# Side-chain swaps in a minibinder against the Obg domain

The target is the Obg domain of the GTPase Obg from Mycoplasmoides gallisepticum.

Target sequence: MQFIDRCQIKLIAGNGGDGIIAWRREAHYDKGGPAGGSGGKGGNIILVADHNQSTLLSLKYSKIIRASNGDNGKPDLSSGQNGMDKYVKVPIGTTVYDEQTNEVIVDLIRDKQEYIICHGGKGGRGNAAFKSSTLRAPNLYELGDEGEEKTVRLELKYL

Starting binder: DIDIDEREVLAQERDGKTYRLFHLLIRTTDESGEERESVEYSLEMLDPKGRRRTLRLPVPPDDRPDIPELFDRLREIIEER

In silico complex, binder last:
Amino acid sequence: MQFIDRCQIKLIAGNGGDGIIAWRREAHYDKGGPAGGSGGKGGNIILVADHNQSTLLSLKYSKIIRASNGDNGKPDLSSGQNGMDKYVKVPIGTTVYDEQTNEVIVDLIRDKQEYIICHGGKGGRGNAAFKSSTLRAPNLYELGDEGEEKTVRLELKYL
Amino acid sequence: DIDIDEREVLAQERDGKTYRLFHLLIRTTDESGEERESVEYSLEMLDPKGRRRTLRLPVPPDDRPDIPELFDRLREIIEER
Repeated sequence: MQFIDRCQIKLIAGNGGDGIIAWRREAHYDKGGPAGGSGGKGGNIILVADHNQSTLLSLKYSKIIRASNGDNGKPDLSSGQNGMDKYVKVPIGTTVYDEQTNEVIVDLIRDKQEYIICHGGKGGRGNAAFKSSTLRAPNLYELGDEGEEKTVRLELKYL
Repeated sequence: DIDIDEREVLAQERDGKTYRLFHLLIRTTDESGEERESVEYSLEMLDPKGRRRTLRLPVPPDDRPDIPELFDRLREIIEER
């Protein structure tokens, strides 16, 4: 069994889905009120300390870990599905550094301790979400936000 | 295929946020070679924490909006919630 006590990985949270422009279909009219749904949230990347992990070996060969994107909004006021969070297990006693700044982000020192290392992007609003007393037929939409991206260095520390 | 010609038409910093308004000329070409053009304005807001929000407004291609007025309207919309 190989023991690895440090590695570098790239973590990419999911993007939010876009909102859409859509209109309610009415029996007597070609276009009704706004009905475009909002995009779903992108999945987070969550580090989890796990007493069953004794080494960083599995992470050394992963190189890049991604969470899934949220889906775009849908017609009929339907939201896009949220992206799935990605859970990344590390040994208890792992210190996480931002590789670019060399600063400590978190120490994962307790079993089942969780830390959201990269936040998924917010879903964009569809045109229905912009309806107001002054904007009754909005012809606009919001793009989903990008998920966070970080390159981190993991170091397993004992005492 | 989709080709986007992006041109920044106005930018403003306000309350620690950066707003940039772009004119997008969007050309799509189908497999038969038929080309379509559409225009969108895109308001991008970047907050001090690096979070980005982007509103898109499709417009008729020959629409010539007052850019400062459009900017103010879109900025108010994106700031609401």

All structures and binding effects here are computed, so experiments might show something different.

## T54H

Binder T54, on strand 4, shares a backbone hydrogen bond with target L143 and rests against it. The swap to histidine is predicted to be neutral and is not kept. Both contacts persist, probably because the backbone bond needs no particular side chain and the ring finds room beside the leucine.

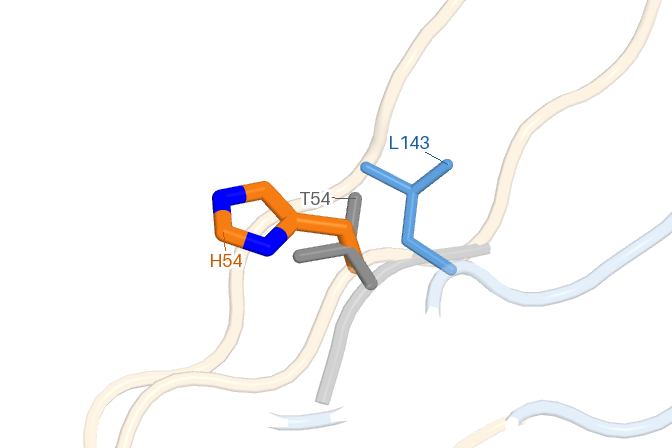
T54H beside target L143, with the old side chain in gray, the new one in orange and the target in blue. Dashes in these pictures mark polar contacts in a single prediction; the discussion ignores those that don't recur across predictions.

## R56L

On the same strand, binder R56 pairs its backbone with target Y141 and lies against target Y141 and L143. With leucine here, the candidate is predicted to bind worse. L56 keeps those contacts, while binder E40 loses its hydrogen bond to target Y141. Arginine may help position that glutamate, though the lost bond need not be what causes the decline.

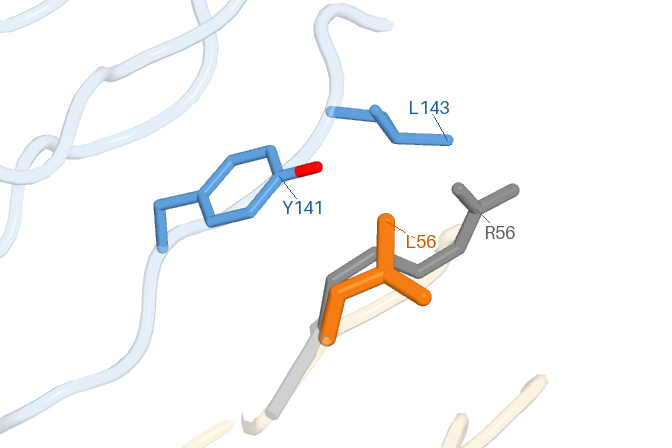
R56L with target Y141 and L143.

## R56F

Phenylalanine now replaces binder R56 against target Y141 and L143. This candidate is a far poorer predicted binder. It has no reliable placement on the target, so its contacts cannot be read; a rigid ring may fit badly where the flexible arginine lay.

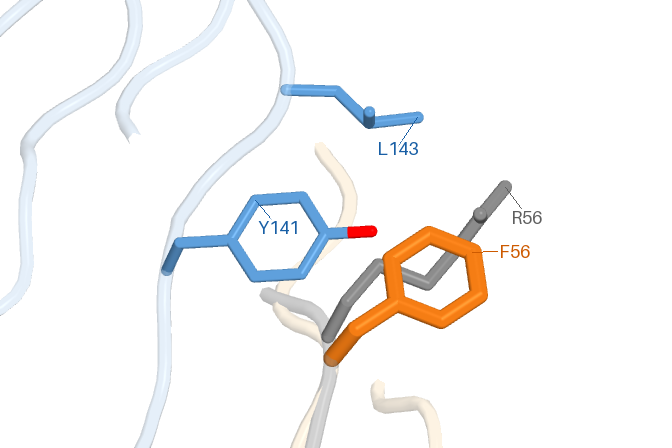
R56F with target Y141 and L143.

## R51H

Binder R51, on strand 4, has no lasting contact with the target. Swapping it for histidine leaves the modelled interaction about as strong as before. H51 finds no stable partner either, which suggests that this position contributes little.

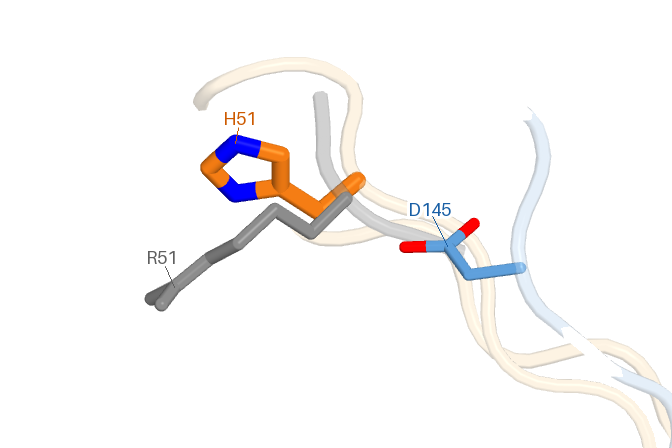
R51H, shown with target D145.

## E40Y/R56Q

Two binder residues that meet target Y141 change together: E40, which hydrogen-bonds to it from strand 3, and R56, which also touches target L143. The pair of swaps is computed to be unfavorable. Q56 retains the backbone bond and the packing, but Y40 makes no consistent contact. The binder's fit around target Y141 may suffer, although neither swap can be blamed individually.

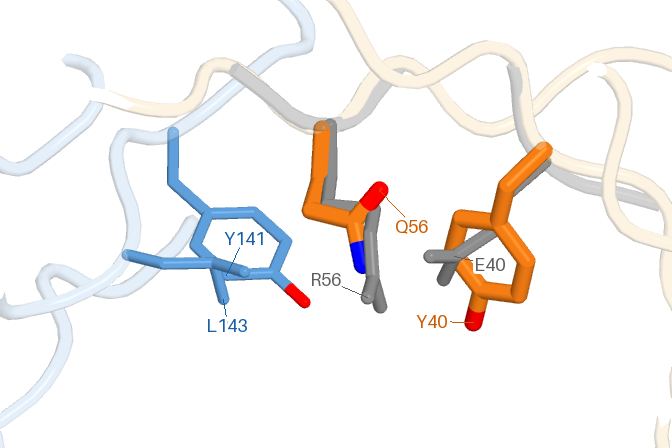
E40Y/R56Q with target Y141 and L143.

## L55V/I77G

Binder L55, on strand 4, touches target F130 and E142, while binder I77, on helix 1, sits against target F130, L135 and L140. Shortening both is predicted to be deleterious, and the bound arrangement becomes uncertain. A likely cause is reduced cover for the target's hydrophobic patch, and glycine may also loosen the helix.

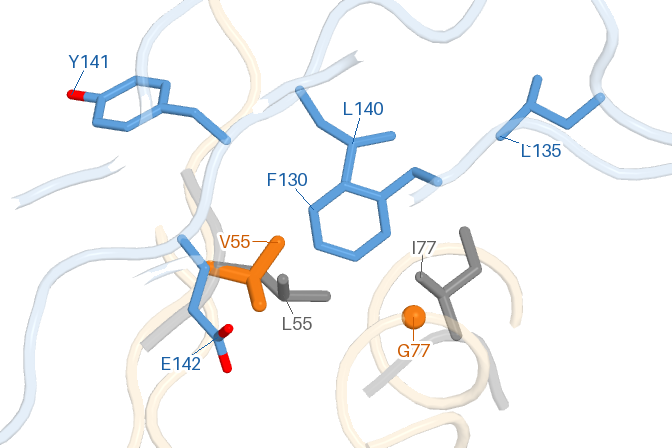
L55V/I77G with target F130, L135, L140, Y141 and E142.

## R52K

Binder R52, on strand 4, only grazes target D145. With lysine in its place, predicted binding is essentially unchanged. K52 keeps both the positive charge and the marginal contact, so the target probably sees little difference.

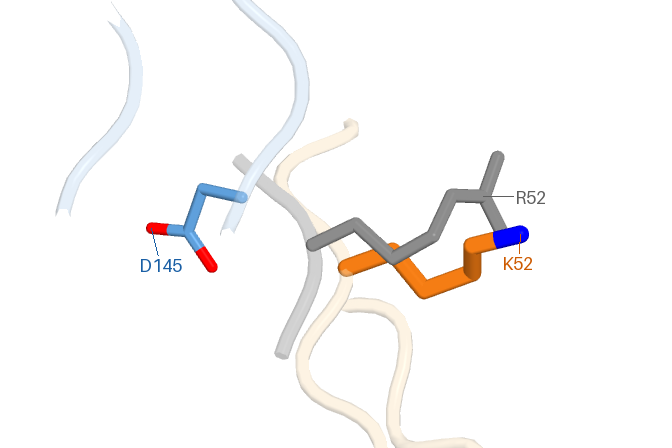
R52K with target D145.

## R51Q

Glutamine replaces binder R51, which lacks a regular partner on the target. The swap is computed to be neutral. Q51 brushes target K122, apparently too lightly to matter.

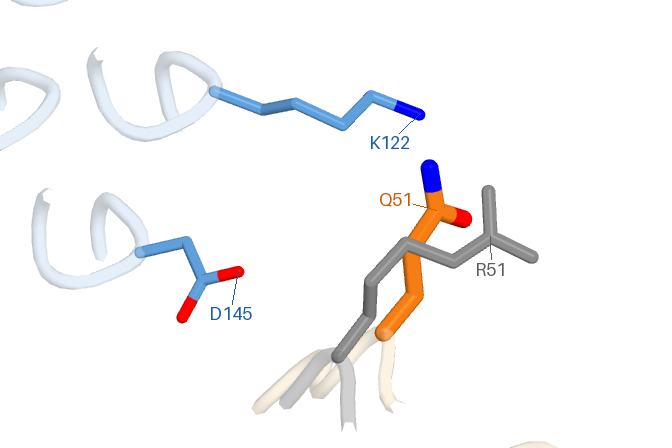
R51Q with target K122 and D145.

## R53E/R56A

Binder R53, on strand 4, holds a positive charge near the similarly charged target K122 and R125, and binder R56 covers target Y141 and L143. With glutamate and alanine at these positions, the candidate is predicted to bind far worse. No dependable bound structure emerges. Reversing the charge should in principle ease repulsion, so the loss of packing at position 56 is a plausible cause, but neither swap is tested alone.

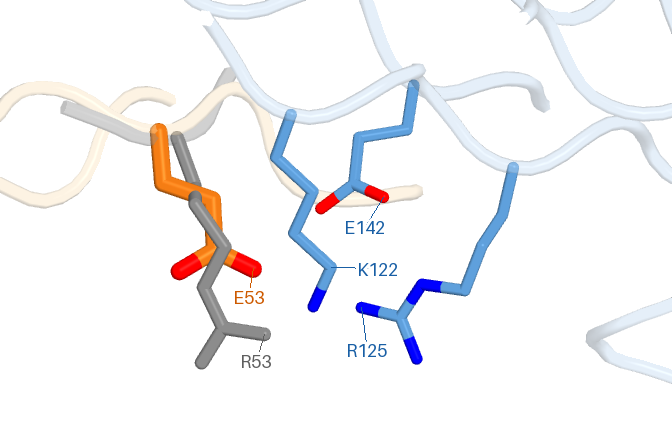
R53E, with the variant laid onto the earlier design's pose, beside target K122, R125 and E142.

## R56I

Isoleucine takes the place of binder R56 against target Y141 and L143. The candidate is predicted to bind about as well as the start, which remains the best design so far.

I56 preserves the backbone bond and the packing. Binder E40 loses its hydrogen bond to target Y141, while hydrogen bonds involving backbone atoms appear between binder R52 and target D145 and between binder I78 and target R125. These may compensate, or isoleucine's β-branched shape may suit the strand better than leucine does.

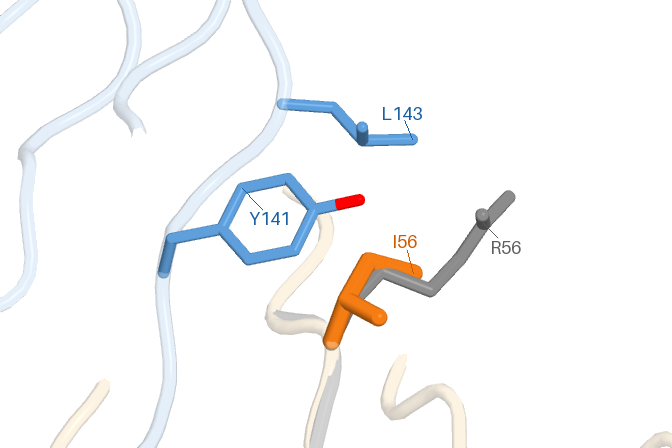
R56I with target Y141 and L143.

## E40H

Binder E40, hydrogen-bonded to target Y141, becomes histidine. The modelled interaction stays about the same. H40 has no lasting target contact, and binder R51 gains a salt bridge with target D145. Either the original hydrogen bond is worth little or the new bridge offsets its loss.

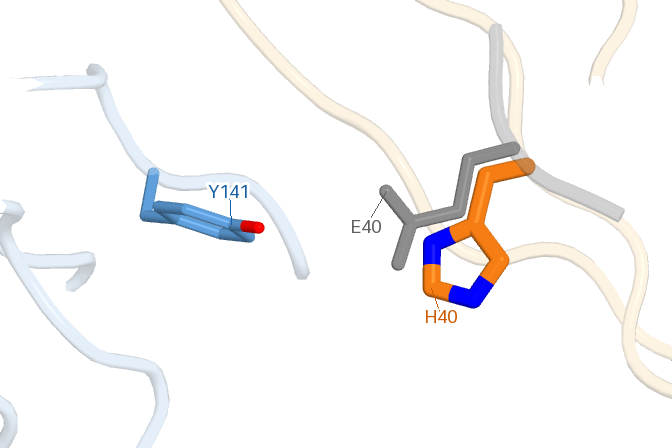
E40H with target Y141.

## E40L/R56Y

Leucine replaces binder E40, the hydrogen-bond partner of target Y141, and tyrosine replaces binder R56 over target Y141 and L143. The combination is computed to be strongly unfavorable, and the binder cannot be placed with confidence. The resemblance to R56F suggests that an aromatic ring fits poorly at position 56, though E40L may contribute.

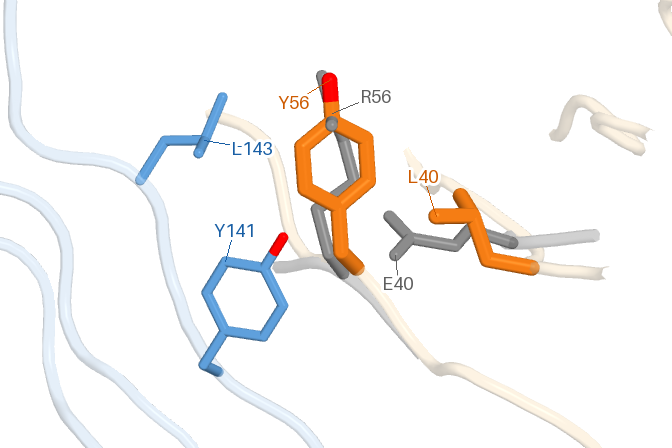
E40L/R56Y with target Y141 and L143.

## L57M

Binder L57, on strand 4, leans against target L140. With methionine here, the candidate is predicted to bind better and becomes the best design so far, so L57M is carried forward. M57 touches the same target residue, and the contacts alone do not explain the gain. Its longer, more flexible hydrophobic chain may settle more closely against the leucine.

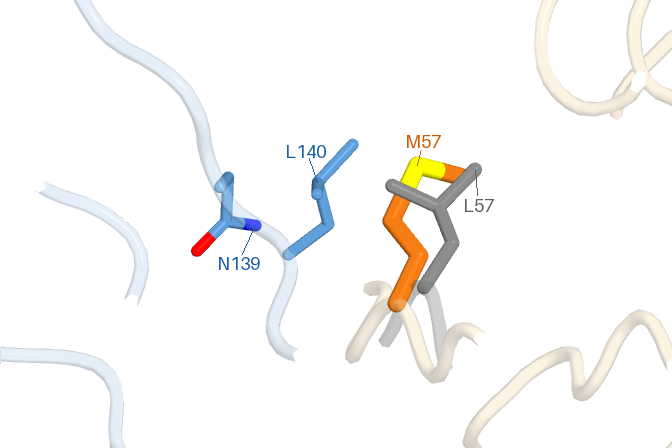
L57M with target N139 and L140.

## R56L with M57 in place

Binder R56, still lying against target Y141 and L143, is again swapped for leucine. The modelled interaction gets weaker than in the best design so far, and arginine stays. As before, L56 keeps the local contacts while binder E40 loses its bond to target Y141. Since the neutral R56I also loses that bond, side-chain shape probably matters here.

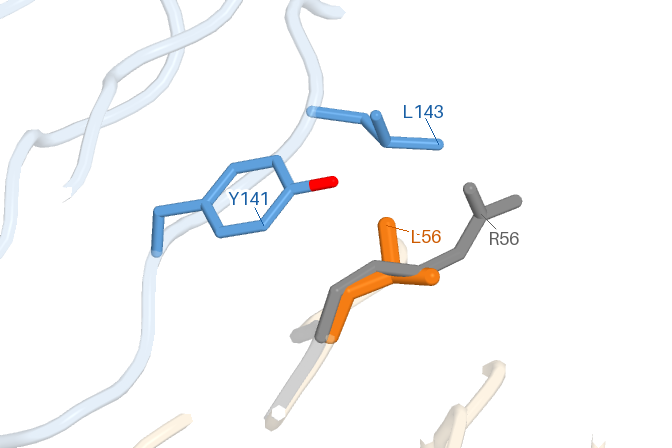
R56L in the M57 design, with target Y141 and L143.

## T54V/P58A

Binder T54 pairs with and rests against target L143. Further along strand 4, binder P58 now touches target I21 and N139, with a backbone hydrogen bond to the latter. Swapping in valine and alanine gives a far better predicted binder, and both swaps join M57 in the best design so far.

V54 keeps the contacts of threonine. A58 gives up proline's packing but adds a backbone-to-backbone hydrogen bond with target N139. Elsewhere, binder E40 and L55 gain packing against target Y141 and L140, respectively, and binder R81 forms a salt bridge with target E142. Binder L55 loses its contact with target E142, as does binder I77 with target L135.

Alanine has the backbone NH that proline lacks, which may let the strand pairing extend. Valine favors strands and offers the target's leucine a fully nonpolar neighbor. Either swap, or both, could account for the gain.

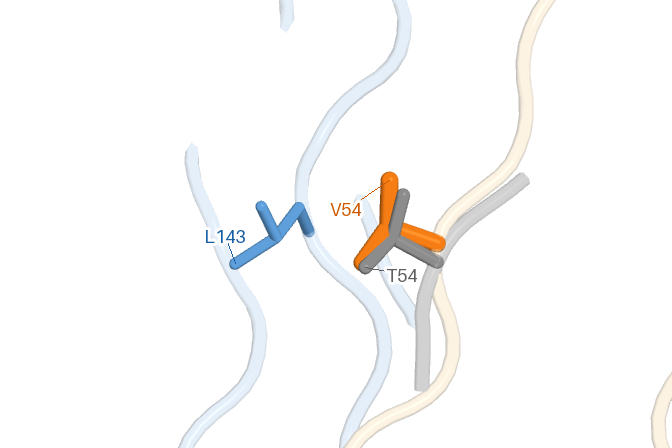
T54V with target L143.

## M57S/L74Y

Binder M57 sits against target L140, which binder L74 just reaches from helix 1. Replacing them with serine and tyrosine is predicted to be strongly deleterious, and the candidate is dropped.

S57 still touches target L140, but Y74 has no stable contact, and binder E40 loses both its bond and its packing with target Y141. Binder I77 gains a backbone hydrogen bond to target R125, and binder R81 a salt bridge with target D145. Small, polar serine may cover the leucine poorly, or the bulky tyrosine may disturb the helix's packing; the two effects cannot be separated.

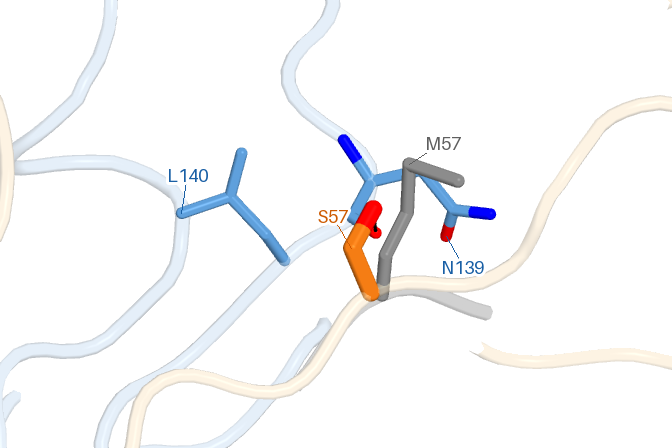
M57S with target N139 and L140.

## V54D

Aspartate replaces binder V54, which is backbone-bonded to target L143 and lies against it. The modelled interaction gets much weaker, so valine stays. D54 makes the same contacts, which points to its chemistry as the likely cause. Unlike threonine, valine or a mostly uncharged histidine, it brings a full charge against the leucine, and it is also a poor strand former.

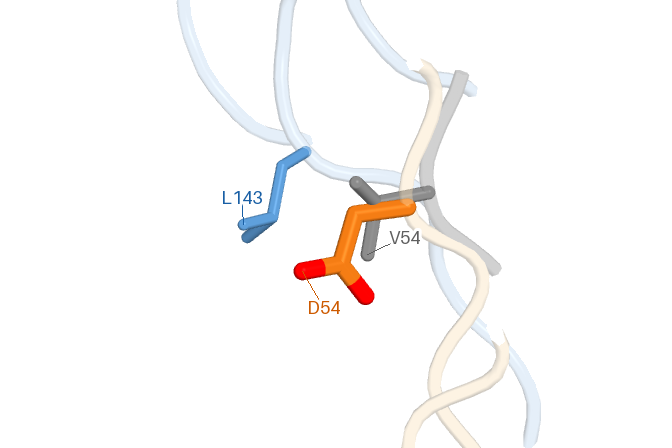
V54D with target L143.

## Final design: T54V/L57M/P58A

The best design overall carries these three swaps. It is predicted to bind far better than the start, with a confidently modelled interface.

Final binder: DIDIDEREVLAQERDGKTYRLFHLLIRTTDESGEERESVEYSLEMLDPKGRRRVLRMAVPPDDRPDIPELFDRLREIIEER

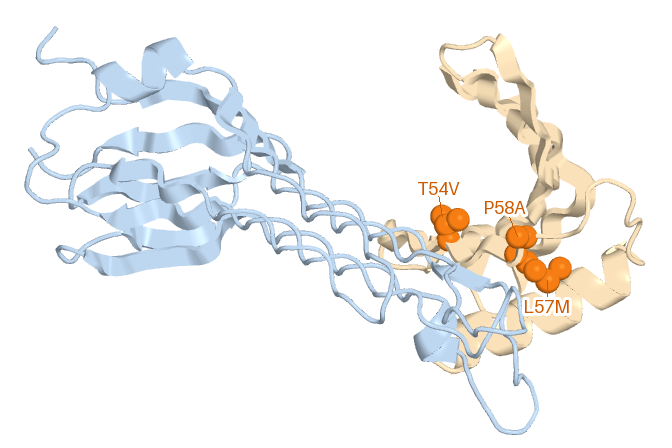
The whole final complex, with the target in pale blue, the binder in pale orange and the side chains changed by T54V/L57M/P58A as orange spheres.

## What this target wants from a binder

The predictions favor a binder strand whose positions 54, 56 and 58 pair through the backbone with target L143, Y141 and N139. Position 54 suits an uncharged side chain, and valine there together with alanine in place of proline at 58 gives the largest predicted gain. Position 56 accepts arginine or isoleucine.

They also favor hydrophobic cover for target F130 and L140, supplied by binder L55, M57 and I77, with methionine preferred to leucine at 57. At the margin, binder R52 forms a salt bridge with target E146, and binder R53 and R81 with target E142, although the value of these bridges is not isolated. Binder positions 40, 51 and 52 tolerate the single swaps tried.

The predictions disfavor aspartate at 54 and leucine or an aromatic ring at 56. On the less direct evidence of paired swaps, they also argue against shrinking the hydrophobic side chains at 55, 57 and 77.